# Side-chain swaps in an antibody against a phage integrase domain

The target is the N-terminal SAM-like domain of a phage integrase from Actinomycetes: MKREAVIKKIKKEAIRQGLEFRREESTRHTRIYVGAFWSNLGRHSEIDDVTVKKFFNQFQDVLGKGWWR

The starting binder is an antibody Fv: VH: EVQLVQSGAEVKKPGASVKVSCKASGYNFAKHFIHWVRQAPGQGLEWIGGIFPSRGTAKYRQKFQGRVTMTADTSTSTVYMELSSLRSEDTAVYYCARFSYYFTNGRHAVYIDVWGQGTLVTVSS VL: DVQVTQSPSSLSASVGDRVTITCRSSQSIDDDFSNYSLSWYLHKPGKAPQLLIYETSNRFSGVPDRFSGSGSGTDFTLTISSLQPEDFATYYCMQMDRSLYTFGQGTKVEIK

Predicted structure:
């Protein structure tokens, strides 16, 4: 999955749920914020399906279990 | 005005359970984490866990995993913490606390801005 | 889990003294980003804790300017420039690692 598609999917869902979305860039990572929660995403342009699923699952506390499905 | 009002003091025997309530007012309850922190006599503050009320999702410190359950009722703006299999070392004042976050000009901060008044739970034989 | 150690565990001081409390984390906060999720709290017996400093160095609303915070990486400091009678209390730092939160063990500031 494209890295920007991963970020866009989180953003779209956060906005749909009325939660604040933000991103912050560094040389090694993009930090994704949804409300008070955050996690880092590596800067590879393509991300394998296992890594994408793990990353989406980290946001389940604020976005809900299985929110990306 | 943001307030967290907790249920009254409890006295329990070892092996029992306790359920402490925390009623929120003055803000959007569903969209702020509520955390529980305790202080045993002569000890420091100890984070127990937290819940996101709109999702009902909770995380607990590993020490409490399996003994603690946090739930939220958005219709009453109330969070509950239930601690089971009580021991004498669970005697403490239990606080609920609202976590807030702040975005401005490239900054993100998370802090506790509102605390409940505390609930004394005494576990004695 | 992240471990957070405060130093000292207790201290005795007089009104007017400069007091410094340190907080060390077992894990470095990521320096690539602008936020350091470390806060300082004051706690008196029989009262709820009070927020003093958030995001390492920002004073919370109503907190006197004698309180200041600093630090980066694993090492953080709370300074009280001139101790007042109401400042005798126990002080805690708290670190956030995503959804997990860890208090330091506390520093008790007592009257000398």
């Amino acid at each position: 999955m494209k890295r920007e598609a991963v970020i866009k999917k989180i953003k779209k869902e956060a906005i749909r749920q009325g939660l604040e979305f933000r991103r912050e860039e560094s040389t090694r990572h993009t930090r994704i914020y949804v409300g008070a929660f955050w996690s880092n995403l590596g800067r590879h342009s393509e991300i394998d399906d296992v890594t994408v699923k793990k990353f989406f699952n980290q946001f389940q506390d604020v976005l809900g279990k299985g929110w990306w499905r | 005005e943001v307030q967290l009002v907790q249920s009254g003091a409890e006295v329990k025997k070892p092996g029992a359970s306790v359920k402490v309530s925390c009623k929120a007012s003055g803000y959007n309850f569903a969209k702020h984490f509520i955390h529980w922190v305790r202080q045993a006599p002569g000890q420091g503050l100890e984070w127990i866990g937290g819940i996101f009320p709109s999702r009902g999702t909770a995380k607990y410190r590993q020490k409490f995993q399996g003994r603690v359950t946090m739930t939220a009722d958005t219709s009453t703006s109330t969070v509950y913490m239930e601690l089971s299999s009580l021991r004498s070392e669970d005697t403490a004042v239990y606080y609920c606390a609202r976590f807030s976050y702040y975005f401005t000009n490239g900054r993100h901060a998370v802090y506790i801005d509102v605390w409940g008044q505390g609930t004394l739970v005494t576990v004695s034989s | 889990d992240v471990q957070v150690t405060q130093s000292p565990s207790s201290l005795s001081a007089s009104v007017g003294d400069r007091v410094t409390i340190t907080c060390r984390s077992s894990q470095s906060i990521d320096d690539d980003f602008s936020n350091y999720s470390l806060s300082w709290y004051l706690h008196k017996p029989g009262k709820a804790p009070q927020l003093l400093i958030y995001e390492t160095s920002n004073r919370f609303s109503g907190v006197p300017d004698r309180f200041s915070g600093s630090g980066s990486g694993t090492d953080f400091t709370l300074t009280i420039s001139s101790l007042q009678p109401e400042d005798f209390a126990t002080y805690y730092c708290m670190q956030m690692d995503r959804s997990l939160y860890t208090f330091g063990q506390g520093t008790k500031v007592e009257i000398k």

Numbering is sequential along each chain. Binder residues carry VH or VL, and unprefixed residues belong to the target. Every structure here is predicted, and every binding outcome is inferred from those structures rather than measured.

The site centres on strands bearing R22, E24, Y33 and W38, with a turn at G35 and A36. CDR-H3 and CDR-L3 cover this middle region. To one side, CDR-L1 meets the stretch from E24 to R31. To the other, CDR-H1 and CDR-H2 reach L19 and a helix carrying D61 and V62.

## Design 1

The swap is F to Y at VH position 103, where the phenylalanine rests against E20, R22 and Y33. Our model estimates that it does not change binding, so the start remains the working design. Tyrosine keeps those neighbours and adds a hydrogen bond to the G35 backbone, which may only repay the cost of taking its hydroxyl out of water.

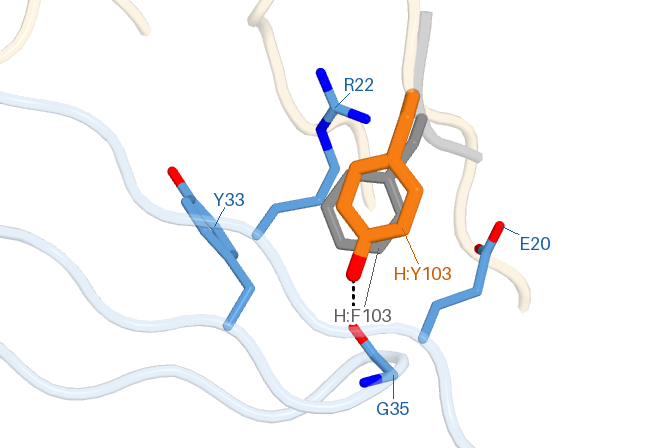
F to Y at VH position 103 near E20, R22, Y33 and G35, with the old side chain gray, the new one orange and target residues blue. Each close-up shows one of several predicted models, with close polar atoms joined by dashes; only those that persist from model to model count as bonds in the text.

## Design 2

Two VH swaps come together: F to Y at position 33, which contacts A36 and V62, and Y to G at position 101, which covers E20, G35 and A36. The predicted call is worse, and both are dropped. The complex cannot be placed reliably. Losing the ring at VH 101 is a plausible cause, but so is adding a hydroxyl beside nonpolar residues.

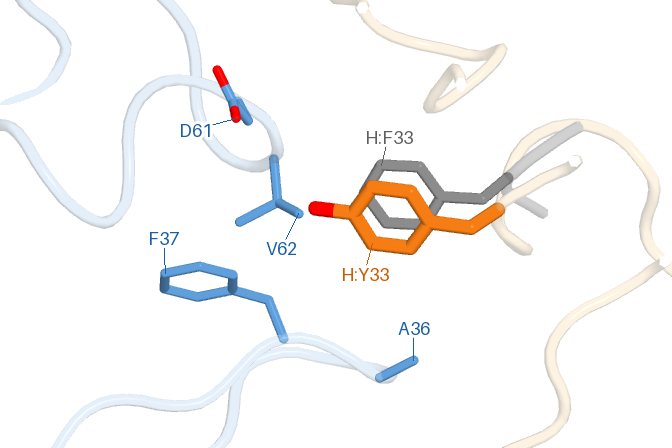
F to Y at VH position 33, with A36, F37, D61 and V62.

## Design 3

F to L at VL position 33 replaces a ring lying across E24, E25, S26, H29 and R31. Computed binding is flat against the working design, which stays. Leucine only grazes H29, and VL D32 loses its packing against S26. A new hydrogen bond from VL N35 to N40 may compensate.

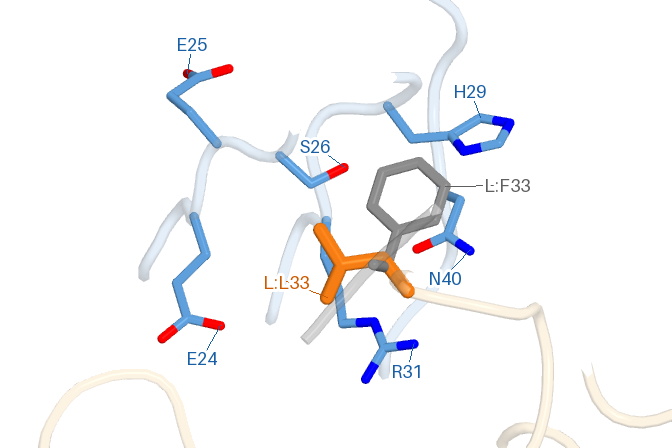
F to L at VL position 33 near E24, S26, H29, R31 and N40, with the old binder overlaid on the new pose.

## Design 4

This design pairs T to Q at VH position 57 with H to D at VH position 108. The threonine touches D61 and hydrogen-bonds to its backbone, while the histidine contacts Y33 and A36 and bonds to the G35 backbone. Together, the swaps compromise predicted affinity and are discarded. No dependable structure emerges. Aspartate may be unwelcome near acidic E24, though neither swap is tested alone.

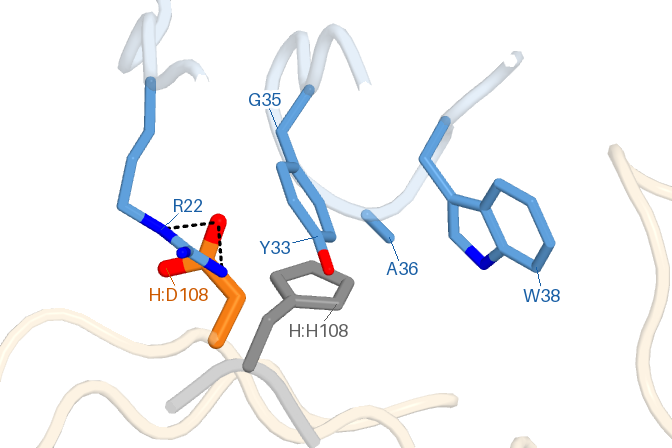
H to D at VH position 108, with R22, Y33, G35, A36 and W38.

## Design 5

In VL, S to Y at position 34 accompanies N to D at position 35. The serine has no lasting target contact, and the asparagine just brushes R31 and Y33. Our model estimates that binding is unchanged, and neither swap is kept. The geometry is too uncertain to show whether the new acid reaches R31.

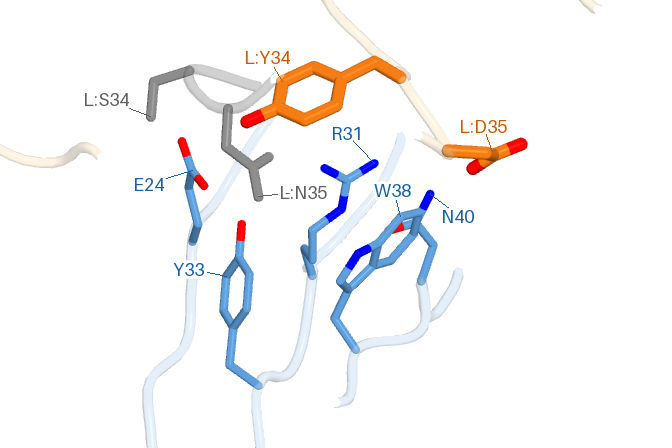
S to Y at VL position 34 and N to D at VL position 35, overlaid on the earlier pose near E24, R31, Y33, W38 and N40.

## Design 6

T to L at VH position 57 replaces the threonine bonded to the D61 backbone, and S to D at VL position 37 alters a residue with no stable partner. The computed call is no difference, so the working design stands. Although the new pose is unresolved, the result suggests that this threonine is dispensable.

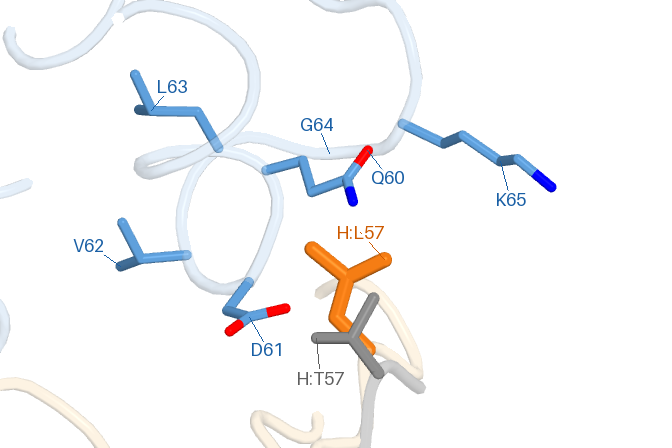
T to L at VH position 57, beside target residues Q60 through K65.

## Design 7

F to W at VH position 103 enlarges the ring against E20, R22 and Y33, while S to D at VL position 99 adds charge where there is no consistent contact. Predicted binding is level with the working design, and neither swap is retained. No trustworthy pose shows how the larger ring fits.

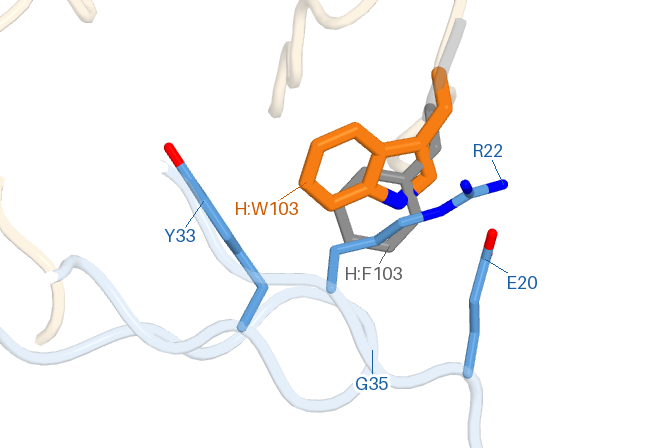
F to W at VH position 103, with E20, R22, Y33 and G35.

## Design 8

D to T at VL position 30 removes an acid that forms a salt bridge with R31. Introduced into the binder, it conserves expected affinity and is not adopted. The new contacts are uncertain, but salt bridges often contribute little when water competes for both charges.

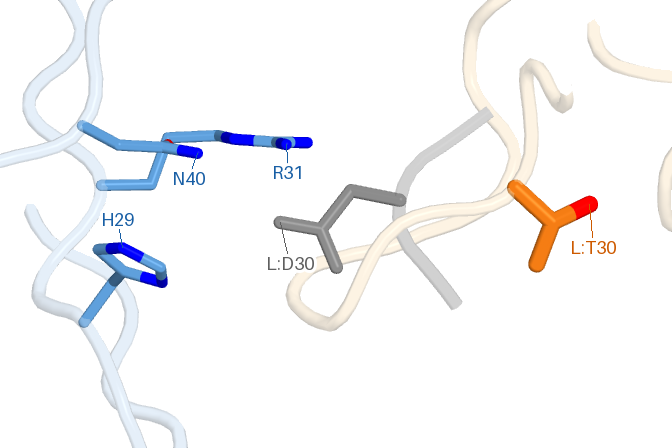
D to T at VL position 30, overlaid on the earlier pose near H29, R31 and N40.

## Design 9

Two arginines change: R to Y at VH position 107, which skims R22, and R to S at VL position 98, which lies against W38 and hydrogen-bonds to S39. Our model estimates no change in binding, so both arginines stay. Tyrosine still skims R22, and serine keeps the W38 contact without the S39 bond, suggesting that this bond matters little.

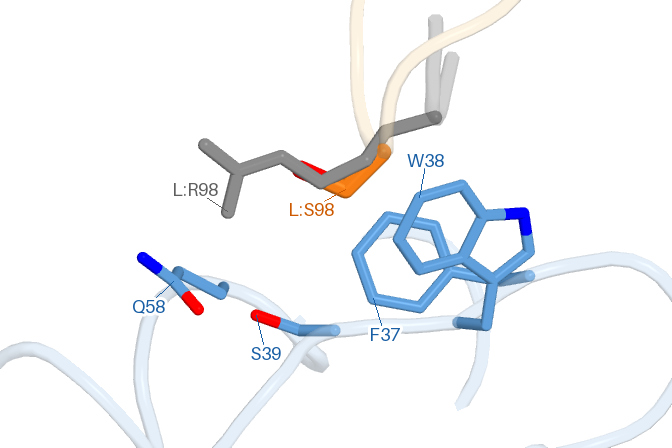
R to S at VL position 98, with F37, W38, S39 and Q58.

## Design 10

R to Y at VH position 107, in light contact with R22, now comes alone. The predicted call is no difference, and the swap is set aside. Tyrosine brushes R22 and E24, while VH F103 loses contact with Y33. Neither side chain at VH 107 seems close enough to contribute much.

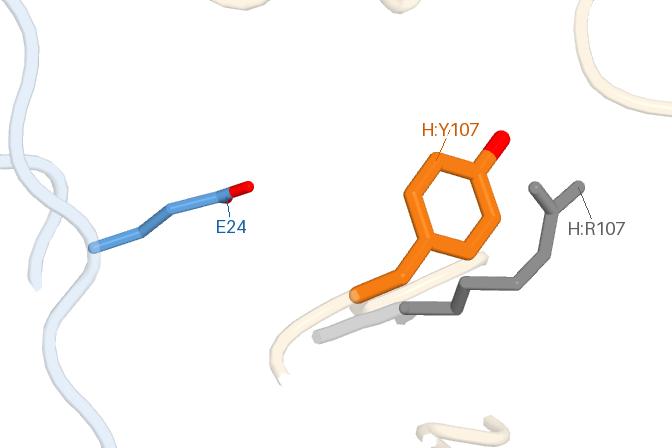
R to Y at VH position 107, with E24.

## Design 11

F to L at VH position 103 removes the ring touching E20, R22 and Y33. Modelled binding is flat, leaving the working design as it is. Leucine retains only R22, but hydrogen bonds appear from the VH G106 backbone to R22 and from VL D32 to the T27 backbone. With tyrosine and tryptophan also tolerated, this position appears to accept varied bulky side chains.

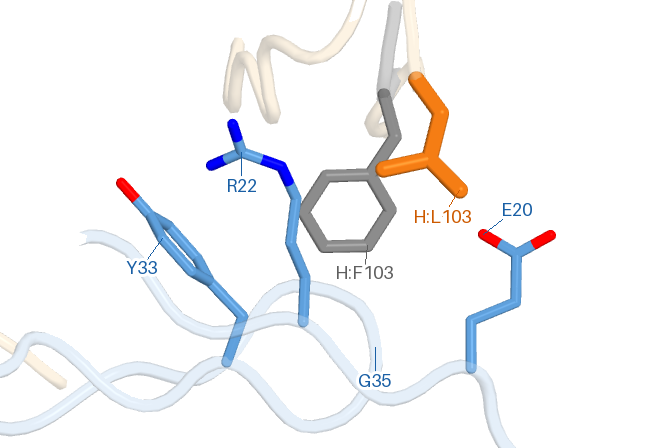
F to L at VH position 103, with E20, R22, Y33 and G35.

## Design 12

In VH, S to L at position 54 joins F to A at position 99. Neither old residue steadily contacts the target. Together they improve predicted affinity, and this becomes the working design.

Leucine settles against L19, while alanine makes no lasting contact. Meanwhile, VH K31 loses its bond to the Q17 backbone, VH F33 leaves A36, and VH R55 leaves G64. Burying nonpolar L19 may outweigh these losses, but the smaller residue at VH 99 could also let CDR-H3 sit differently.

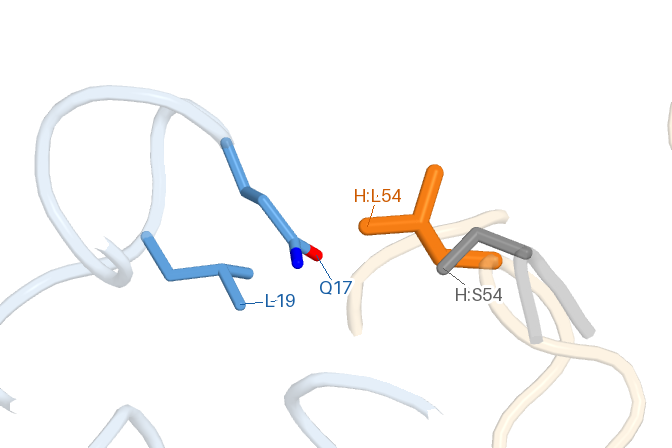
S to L at VH position 54, with Q17 and L19.

## Design 13

V to K at VH position 110 changes a residue resting on A36. F to Y at VL position 33 changes the ring now spanning E24 to S26 and H29 to R31. Our model estimates that the pair greatly diminishes binding, and it is rejected. No reliable pose is available. Burying a charge against alanine is a likely penalty, although the added hydroxyl could also interfere.

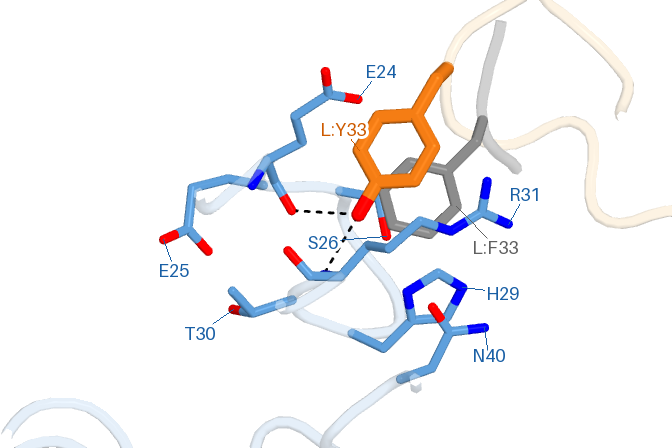
F to Y at VL position 33, with E24, E25, S26, H29, T30 and R31.

## Design 14

The VH swaps are F to K at position 52, which contacts V62, and H to L at position 108, which now leans on Y33. The computed call is far worse, and the working design is unchanged. The complex is poorly defined. Lysine may spoil a hydrophobic contact, or leucine may suit its partly polar surroundings badly.

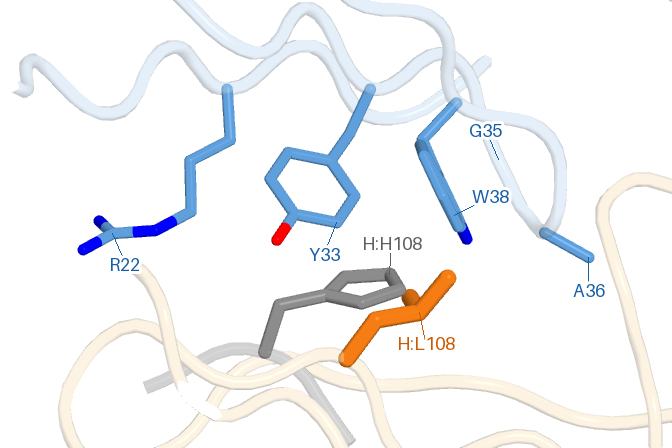
H to L at VH position 108, with R22, Y33, G35, A36 and W38.

## Design 15

Y to N at VH position 101, over E20, G35 and A36, comes with R to A at VL position 98, against W38 and S39. Predicted binding is down relative to the working design, so neither is kept.

Asparagine hydrogen-bonds to E20 and still contacts G35 and A36, while alanine only grazes F37 and W38. VH F33 gains F37, and VL F33 loses H29. Both designs that remove VH Y101 fare worse, hinting that its ring matters, but each includes another swap.

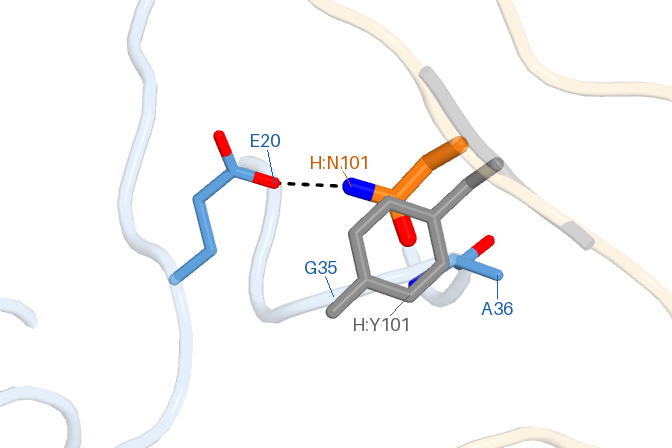
Y to N at VH position 101, with E20, G35 and A36.

## Design 16

N to Q at VL position 35 lengthens an amide that now just reaches E24. The resulting affinity is predicted to be conserved, and the swap is not carried forward. Glutamine finds no regular partner, consistent with a peripheral position. Elsewhere, VH H108 meets R22 and VH V110 meets Y33, without evident benefit.

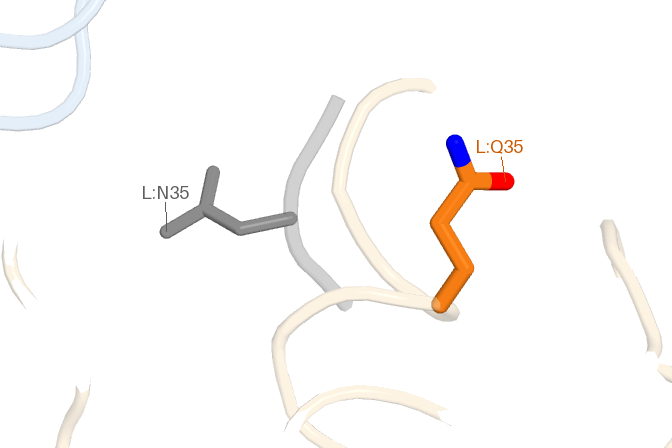
N to Q at VL position 35, with the old binder overlaid on the new pose and no target residue near enough to draw.

## Design 17

H to S at VH position 108 replaces the ring against Y33 with a small hydroxyl side chain. Our model estimates that this boosts binding, making it the working design.

Serine keeps the Y33 contact and hydrogen-bonds to E24 through both side chain and backbone. VH F103 gains F21 and G35, and the VH T104 backbone bonds to R22. A small, neutral hydrogen-bond donor probably lets the loop fit closer to the strand. Neither aspartate nor leucine offers such a side chain.

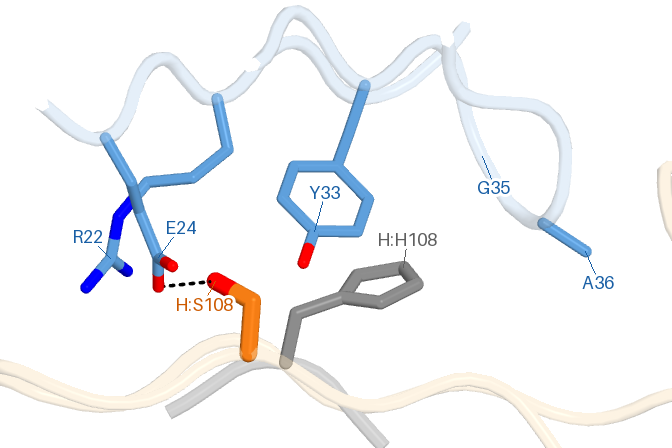
H to S at VH position 108, with R22, E24, Y33, G35 and A36.

## Design 18

S to T at VH position 108 adds a methyl group to the residue engaging E24 and Y33. M to Q at VL position 96 changes a side chain lying against W38. The predicted call is better, and both enter the working design.

Threonine hydrogen-bonds to R22 and E24 and presses against E24 and Y33, though the backbone bond to E24 is gone. Glutamine stays against W38 and hydrogen-bonds to it and to the A36 backbone. VL F33 also gains contact with E25, and VL S99 with F37. Both new residues combine packing with polar bonds, so either could account for the gain.

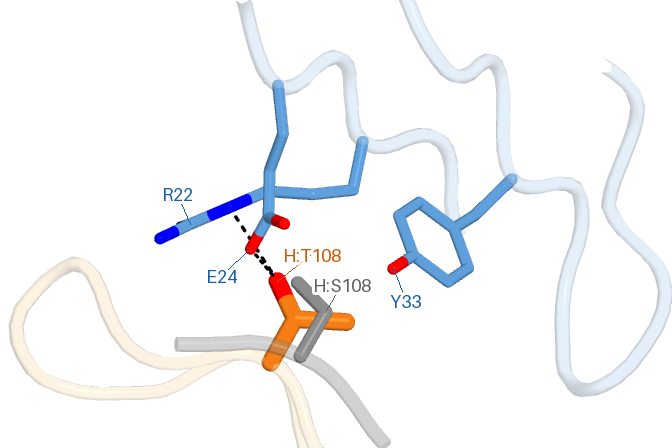
S to T at VH position 108, with R22, E24 and Y33.

## What the target wants from a binder

Design 18 ranks best overall and is predicted to bind far better than the start, with moderate confidence in its modelled interface. It differs from the start by VH L54, VH A99, VH T108 and VL Q96.

Its sequence is: VH: EVQLVQSGAEVKKPGASVKVSCKASGYNFAKHFIHWVRQAPGQGLEWIGGIFPLRGTAKYRQKFQGRVTMTADTSTSTVYMELSSLRSEDTAVYYCARASYYFTNGRTAVYIDVWGQGTLVTVSS VL: DVQVTQSPSSLSASVGDRVTITCRSSQSIDDDFSNYSLSWYLHKPGKAPQLLIYETSNRFSGVPDRFSGSGSGTDFTLTISSLQPEDFATYYCMQQDRSLYTFGQGTKVEIK

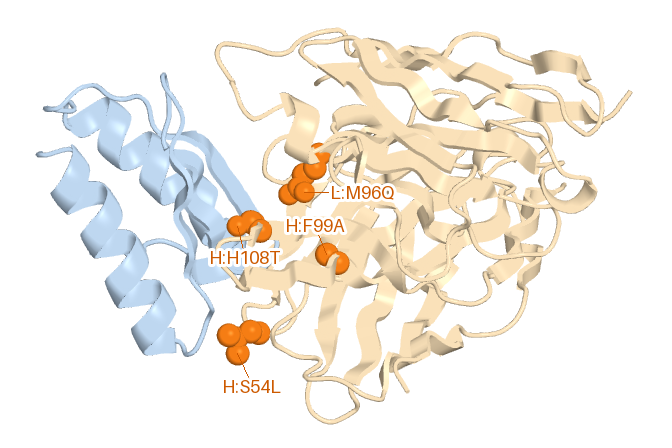
The whole final complex, with the target pale blue, the binder pale orange and side chains that differ from the start as orange spheres.

At the central strands, the predictions favor a small hydroxyl residue at VH 108 that bonds to E24 while touching Y33. This is the only gain traced to a single swap. Paired swaps support glutamine at VL 96, beside A36 and W38, and leucine at VH 54, near L19, together with alanine at VH 99.

Around these, the predictions favor keeping VH Y101 and VH V110 over A36, and VH F33 and VH F52 against V62. VH F103 and VL F33 make broad contacts, yet both tolerate leucine. VH K59 pairs with D61 but is untested, while the polar bonds from VH 57, VL 30 and VL 98 appear replaceable.

The changes to avoid, all inferred from paired swaps, are lysine at the hydrophobic contacts of VH 52 and VH 110, loss of the ring at VH 101, and aspartate or leucine at VH 108.